The target was the sulfur carrier protein ThiS from Bacillota.

Target sequence: MVVEVRLYATLRRYTPTRPNGVITVEVPAGITVLDLVKKIEVDPTEIHLIMINGIGCELEKIICDGDRVGLFPPVGGG

Starting antibody Fv, with its heavy chain (HC) and light chain (LC) each numbered sequentially: VH: EVKLQESGPSLVKPSQTLSLTCSVTGDSIDNSHWSWIRQFPGNRLEYMGFVYSERNAHYNPSLKSRISITRDTSKNQYYLDLNSVTTEDTAVYYCANLLYLYWGQGTTVTVSS VL: DIELTQSPATLSVTPGNSVSISCRASQSLEDSYGRNYLFWYQQKSHESPRLLIKYASTLESGIPSRFSGSGSGTDFTLSINSVETEDLAVYFCQQDRSLPFTFGGGTKLEIK

Folding the sequences together gives this model.
Amino acid sequence: MVVEVRLYATLRRYTPTRPNGVITVEVPAGITVLDLVKKIEVDPTEIHLIMINGIGCELEKIICDGDRVGLFPPVGGG
Amino acid sequence: EVKLQESGPSLVKPSQTLSLTCSVTGDSIDNSHWSWIRQFPGNRLEYMGFVYSERNAHYNPSLKSRISITRDTSKNQYYLDLNSVTTEDTAVYYCANLLYLYWGQGTTVTVSS
Amino acid sequence: DIELTQSPATLSVTPGNSVSISCRASQSLEDSYGRNYLFWYQQKSHESPRLLIKYASTLESGIPSRFSGSGSGTDFTLSINSVETEDLAVYFCQQDRSLPFTFGGGTKLEIK
Repeated sequence: MVVEVRLYATLRRYTPTRPNGVITVEVPAGITVLDLVKKIEVDPTEIHLIMINGIGCELEKIICDGDRVGLFPPVGGG
Repeated sequence: EVKLQESGPSLVKPSQTLSLTCSVTGDSIDNSHWSWIRQFPGNRLEYMGFVYSERNAHYNPSLKSRISITRDTSKNQYYLDLNSVTTEDTAVYYCANLLYLYWGQGTTVTVSS
Repeated sequence: DIELTQSPATLSVTPGNSVSISCRASQSLEDSYGRNYLFWYQQKSHESPRLLIKYASTLESGIPSRFSGSGSGTDFTLSINSVETEDLAVYFCQQDRSLPFTFGGGTKLEIK
């Protein structure tokens, strides 16, 4: 299945060739957000907010085909 | 220096839609989530929601689909639409970034016939 | 929703004395990495909130050192050592551990 991932703020350093932080990832059906995060090699400790289609979720959430996953770091105001 | 500035009407009639604009200077809105927060008479603060892409926002369930938050990255602005207002929607409305902890000045909106 | 309960609702203090403000969360604000997502704000009359404390205990740059935060999990405290007249304000706690983000009901600090 195919999933769109958008990395925000300091997480965009993981996608230096994609200035808007958007990548498309092909993954097996039935995987979790944590599995996706590991596949794209983002350190899970840098992820605070996980958004799928406007809904906040946890790392254990199972991803569906065509989902758009937004990933945000912890509050970084200083 | 990032600055957030609210704009829109100060008076709205019951049953109408409240529409506000936040203008952001000093950074692009594309790289974060951007919130609306309101403060009722008596000081109570309520997080209303945030927008984080052209298609997606998160909304406080307390507002039950009365709310829409959208953005326009070409203008570096984001917007609040709150439908079917009543006098209980009278508040100071703030735009804010709750990732970097920036707040606008706030704009007072009164809902009255 | 995570409810934040602040106490007291109102404090009255003579300048030079110290105060503490409590914020209790209905669920833990601590993540699996030990970080507490609790923030303290000061709001003076006719102003927007001003950040004082991040992550329960980290003083924001430019904030006087008489302000401090402590606590973890569900119980948090804002302390003001040697209150000054400019500290007249309403104080709020805020959590971003989970959506929707929520605020405490506020504590009004009055100066005698």

Every structure and every effect on binding here came from prediction, and none from a laboratory test.

We began with LC Y33R: no change in predicted binding. In CDR-L1, the tyrosine had rested against the target's T45. Arginine kept that contact and added a hydrogen bond to the T45 backbone, without evident benefit. The starting design remained our reference, the best so far.

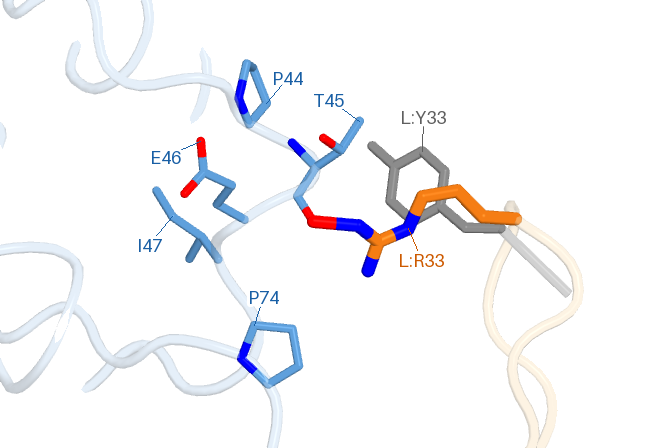
LC Y33R beside target P44, T45 and E46, with the old side chain gray, the new one orange and target residues blue. In every panel, a dashed line is a polar contact in that particular model; some don't hold up in repeat predictions, and the text doesn't count them.

Next, the variant with LC R35M and LC D96G was set against the reference, and its modelled binding was far inferior. M35 still touched target P74, and G96, in CDR-L3, kept the backbone hydrogen bond to target H48. Elsewhere, HC D30 lost its salt bridge to target R6. The local contacts did not explain the drop, and neither swap could be singled out. We kept neither.

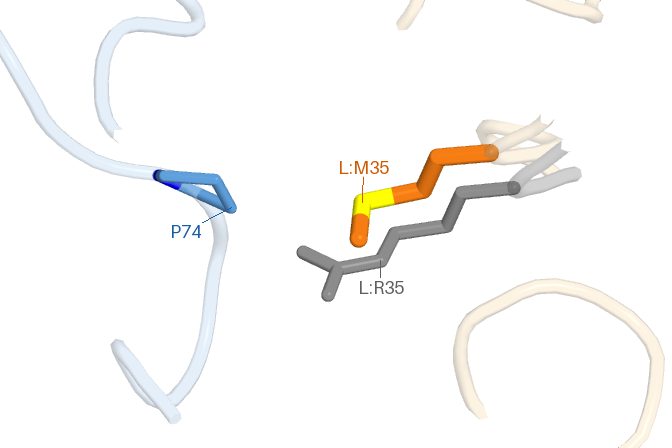
LC R35M with target P74.

In the HC L98F variant, the predicted bond with the target was much weaker than in the reference. This CDR-H3 leucine had only grazed target V75. Phenylalanine reached L49 and F72, but the pose shifted: HC D30 lost its salt bridges to target R6 and R12, and HC N31 its backbone pairing with target A9. The bulkier ring seemed to buy hydrophobic contact at the expense of those polar anchors, and it was dropped.

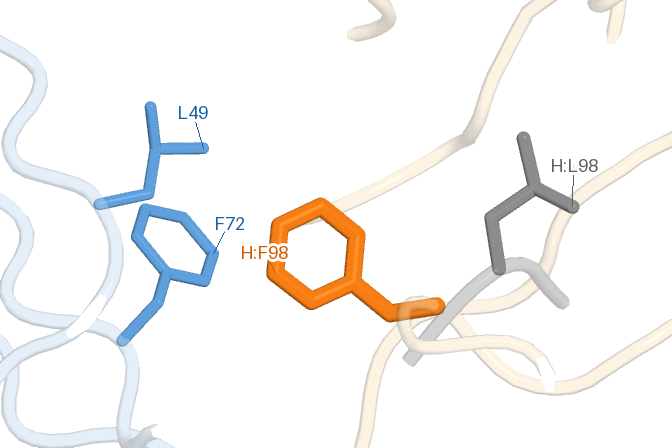
HC L98F with target L49 and F72.

Computed affinity following LC R97E turned out far lower. The CDR-L3 arginine had merely brushed target H48, yet with glutamate the complex could not be placed reliably. Reversing the charge may have mattered more than that faint contact suggested. Arginine stayed.

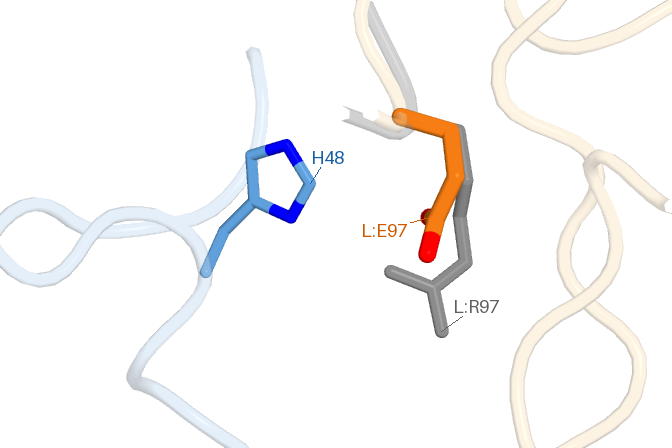
LC R97E laid onto the earlier pose, near target H48.

The HC Y52E variant was predicted to be a much worse binder than the reference. This CDR-H2 tyrosine had nestled among target Y8, M51, G54 and F72, with hydrogen bonds to Y8 and the G54 backbone. Glutamate gave no trustworthy arrangement, presumably because a smaller, charged side chain could not replace a ring on this largely hydrophobic patch. We kept the tyrosine.

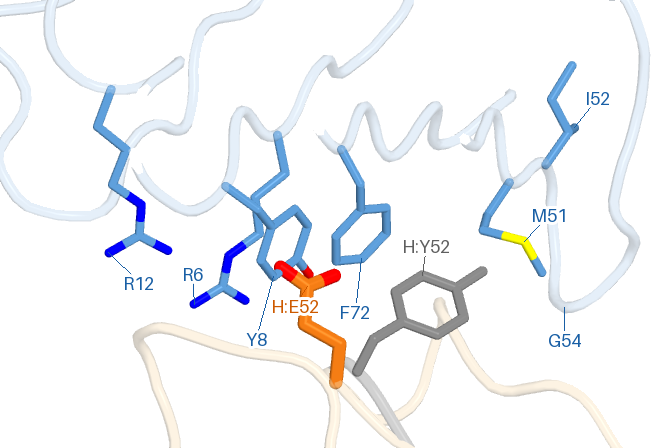
HC Y52E laid onto the earlier pose, with target Y8, M51, G54 and F72.

With HC F50Y, the antibody was expected to bind far less readily. The CDR-H2 phenylalanine had lain against L49 and M51 on a target strand, and the variant had no dependable docking. Only a hydroxyl had been added, which suggested a snug, nonpolar spot with no room or partner for it. The reference stood.

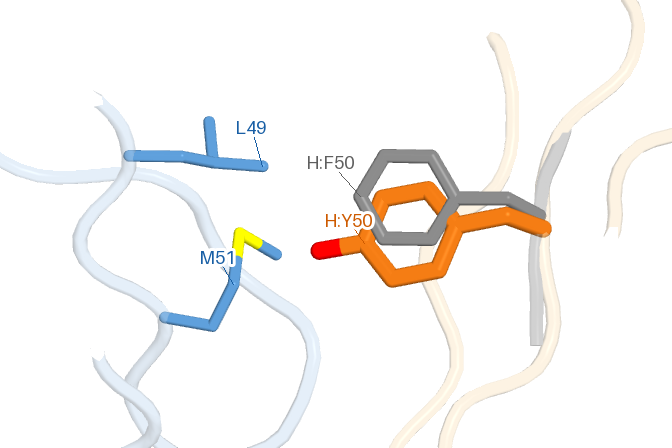
HC F50Y laid onto the earlier pose, with target L49 and M51.

Then came LC Y37K with LC D96E: a better predicted binder. In CDR-L1, Y37 had simply leaned on target H48, whereas lysine also donated a hydrogen bond to its backbone. At LC 96, a hydrogen bond to H48 from the binder's backbone gave way to one from the glutamate side chain. HC Y100 gained contact with target A9, and LC Y33 with P44 and L59, though some contacts lapsed, including LC R35 with P74. Better polar pairing around H48 plausibly helped, but this step could not divide the credit. The pair entered the reference.

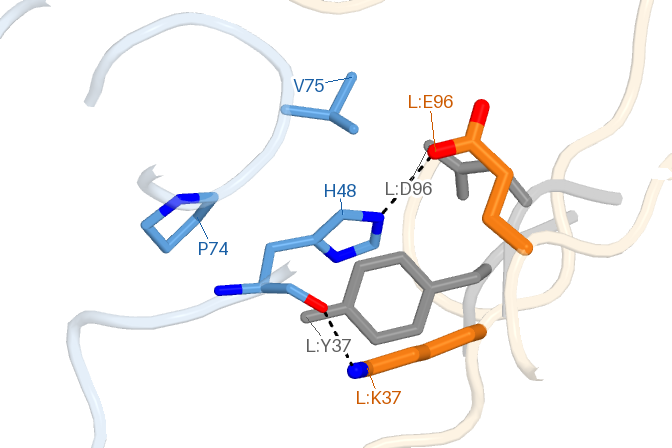
LC Y37K and LC D96E with target H48, P74 and V75.

Set against that new reference, the variant with LC F39V and LC Y55V showed far inferior modelled binding. F39 had covered target H48 and V75. Y55, in CDR-L2, had touched both of those and P74, and hydrogen-bonded to H48 and the V75 backbone. With valines, no reliable complex emerged. They were probably too short to cover this surface and offered no hydroxyl, though we could not tell which loss mattered more. Both rings stayed.

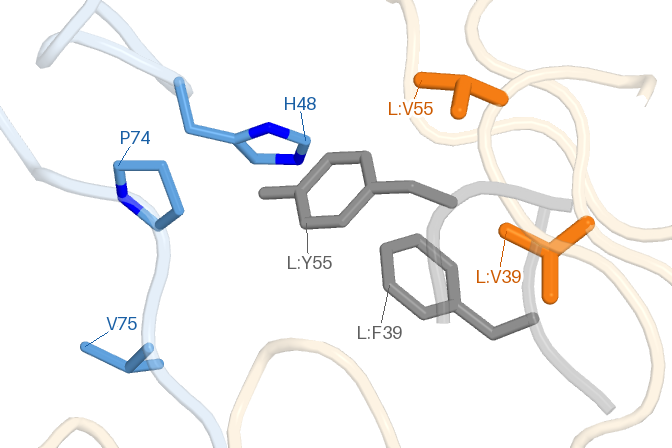
LC F39V and LC Y55V with target H48, P74 and V75.

In the HC L99I variant, the bond with the target was computed to be weaker. The CDR-H3 leucine had sat against target P73, its backbone hydrogen-bonded to that of G76. Isoleucine kept both and also reached F72, but HC D30 lost its salt bridge and hydrogen bond to target R12. Branching closer to the backbone may have nudged the fit, so leucine was retained.

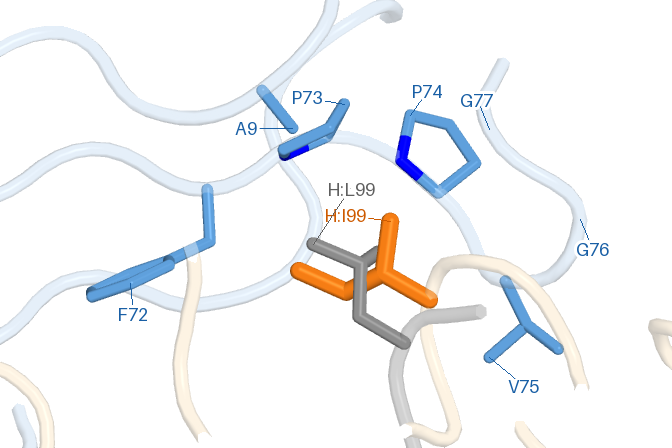
HC L99I with target F72, P73 and G76.

Predicted affinity following HC L99V turned out much lower. Valine kept leucine's contacts and added target A9 and a backbone bond to G77. Again, though, HC D30 let go of R12, and HC F50 also lost target M51. Both beta-branched residues had gained locally while disturbing contacts elsewhere, suggesting that shape mattered here as well as hydrophobicity. Leucine stayed.

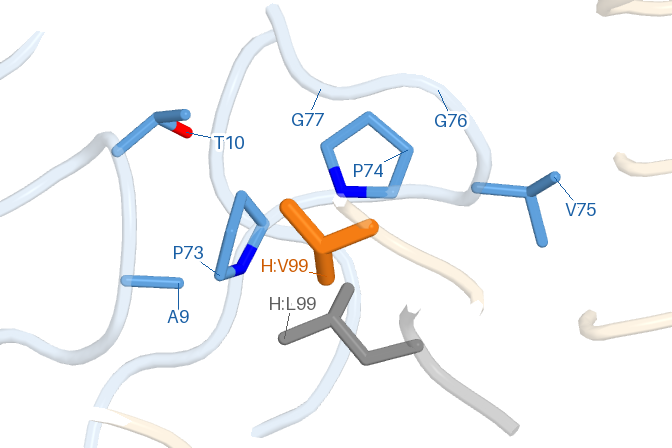
HC L99V with target A9, P73, G76 and G77.

The HC N56D variant was, by prediction, a better binder than the reference. The CDR-H2 asparagine had hovered at the edge of target N53, G54 and R68. Aspartate settled against N53 and G54 and formed a salt bridge with R68. Neighboring HC R55 now also touched R68, so the new negative charge may have eased the repulsion between those arginines. The swap was carried forward.

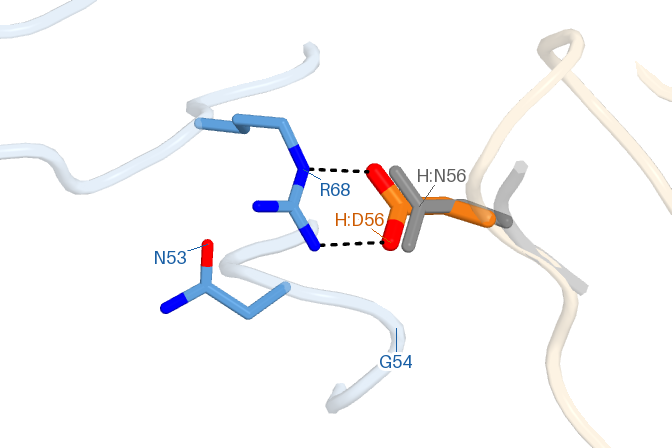
HC N56D with target N53, G54 and R68.

With HC Y100F, the design was expected to bind less readily. The CDR-H3 tyrosine had touched target A9 and G77, while phenylalanine held no lasting contact. HC N31 also lost a hydrogen bond to the A9 backbone, and HC D56 its contact with N53. Staying in touch with A9 seemed useful, although no hydrogen bond from the old hydroxyl to the target explained the difference. The swap was discarded.

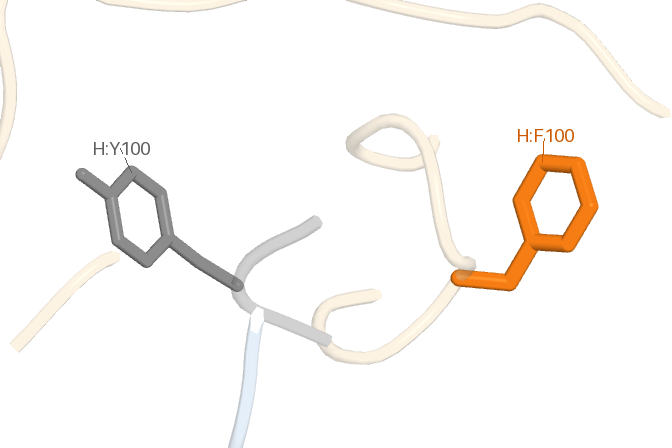
HC Y100F, with the old binder laid onto the new pose and no target residue close enough to draw.

Then LC R97K: essentially no change in predicted binding. By now the arginine formed a salt bridge with target E58, and lysine preserved it. Either positive side chain appeared adequate, and repulsion from E58 offered a possible reason for glutamate's earlier result. The reference kept arginine.

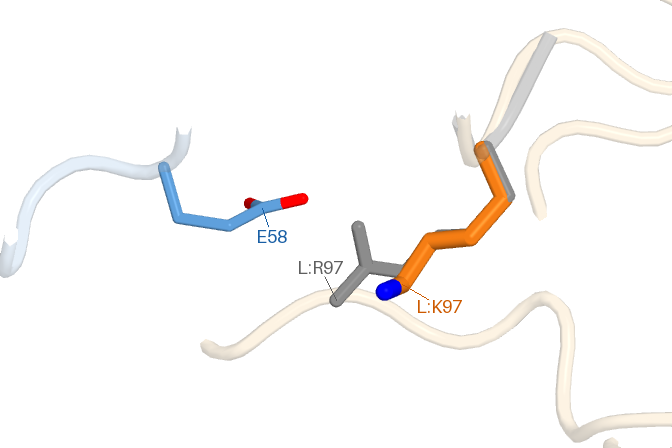
LC R97K with target E58.

The LC E96D variant was compared with the reference, and its modelled binding was about the same. Aspartate still hydrogen-bonded to target H48 and also lay against it, while LC F39 lost its own H48 contact. Since this undid half of the earlier double swap at no clear cost, LC Y37K was the likelier source of that gain. Glutamate stayed.

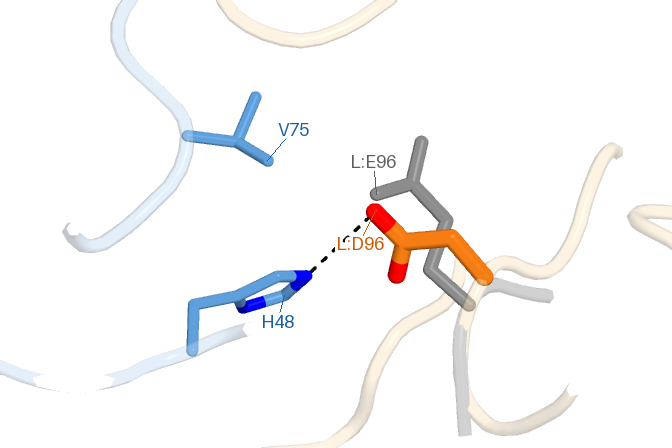
LC E96D with target H48 and V75.

In the variant with HC F50H and HC L99D, the predicted bond with the target was far weaker. F50 had contacted target L49 and M51, and L99 had contacted A9 and P73 while pairing with the G76 backbone. The variant found no convincing position on the target. Each swap put a more polar group against a nonpolar surface, so either or both could have been responsible. Neither was kept.

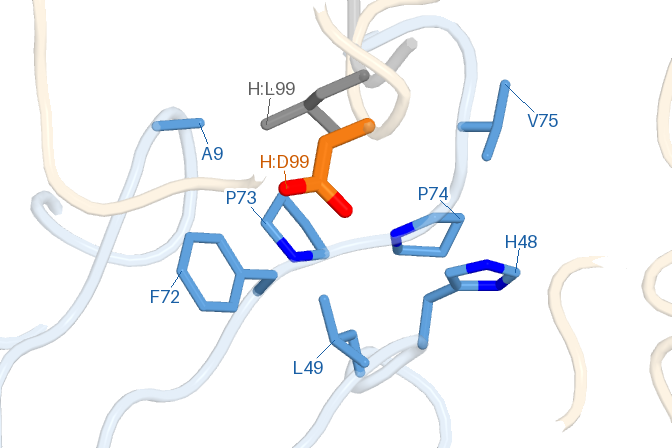
HC L99D laid onto the earlier pose, with target A9, F72 and P73.

Computed affinity following LC R35L turned out about unchanged. The CDR-L1 arginine had hydrogen-bonded to the backbones of target T45 and I47, while leucine made no persistent contact. Those bonds apparently added little. This also cast suspicion on LC D96G in its earlier pairing with LC R35M, though it was never tested alone. Arginine remained.

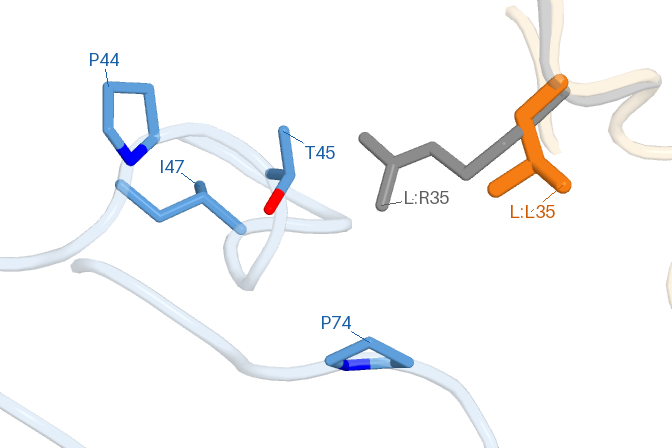
LC R35L with target T45, I47 and P74.

The HC Y100M variant was predicted to be a better binder than the reference. Methionine kept tyrosine's contact with target A9 and gave up G77, while neighboring HC L101 gained G76. A flexible side chain may have reached A9, as phenylalanine had not, while letting the loop settle, but the contacts did not fully explain the gain. It became the reference.

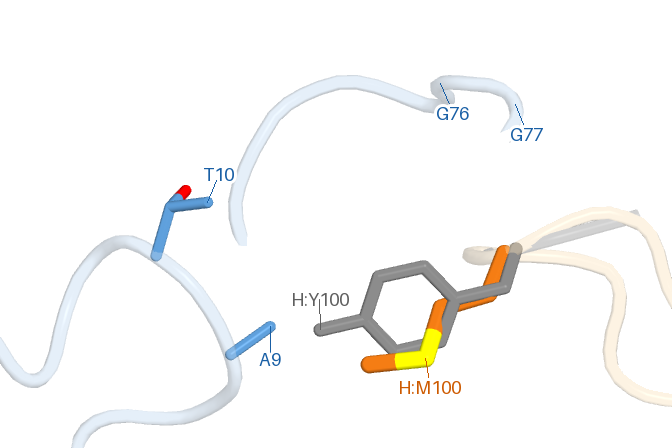
HC Y100M with target A9, T10, G76 and G77.

That design was the best overall. It carried LC Y37K, LC D96E, HC N56D and HC Y100M, had a confidently modelled interface, and was predicted to bind far better than the start.

Final sequence: VH: EVKLQESGPSLVKPSQTLSLTCSVTGDSIDNSHWSWIRQFPGNRLEYMGFVYSERDAHYNPSLKSRISITRDTSKNQYYLDLNSVTTEDTAVYYCANLLMLYWGQGTTVTVSS VL: DIELTQSPATLSVTPGNSVSISCRASQSLEDSYGRNKLFWYQQKSHESPRLLIKYASTLESGIPSRFSGSGSGTDFTLSINSVETEDLAVYFCQQERSLPFTFGGGTKLEIK

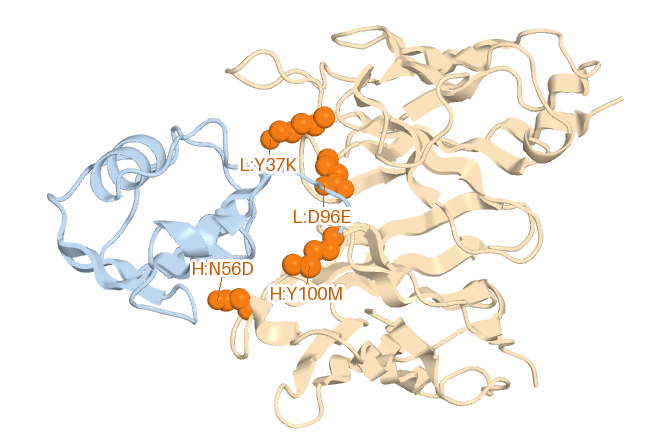
The final complex, with the target pale blue, the binder pale orange and side chains that differ from the start as orange spheres.

So what did this target want? The predictions favored aromatic cover for its hydrophobic strand residues, with phenylalanine at HC 50 against L49 and M51, and tyrosine at HC 52 among Y8, M51 and F72. Along the target's tail, from P73 to G76, they favored leucine at HC 99 and the ring pair LC F39 and Y55. At HC 100, methionine did best beside target A9.

Around that core, they favored matched polar partners: lysine at LC 37 and either acid at LC 96 for target H48, aspartate at HC 56 for R68, and a positive side chain at LC 97 for E58. LC 33 and 35 looked more forgiving. The predictions disfavored added polarity at HC 50, an acid at HC 52 or LC 97, phenylalanine at HC 98 or 100, beta-branching at HC 99, and shrinking LC F39 and Y55 together. They also warned against new local contacts that came at the cost of the salt bridge between HC D30 and target R12.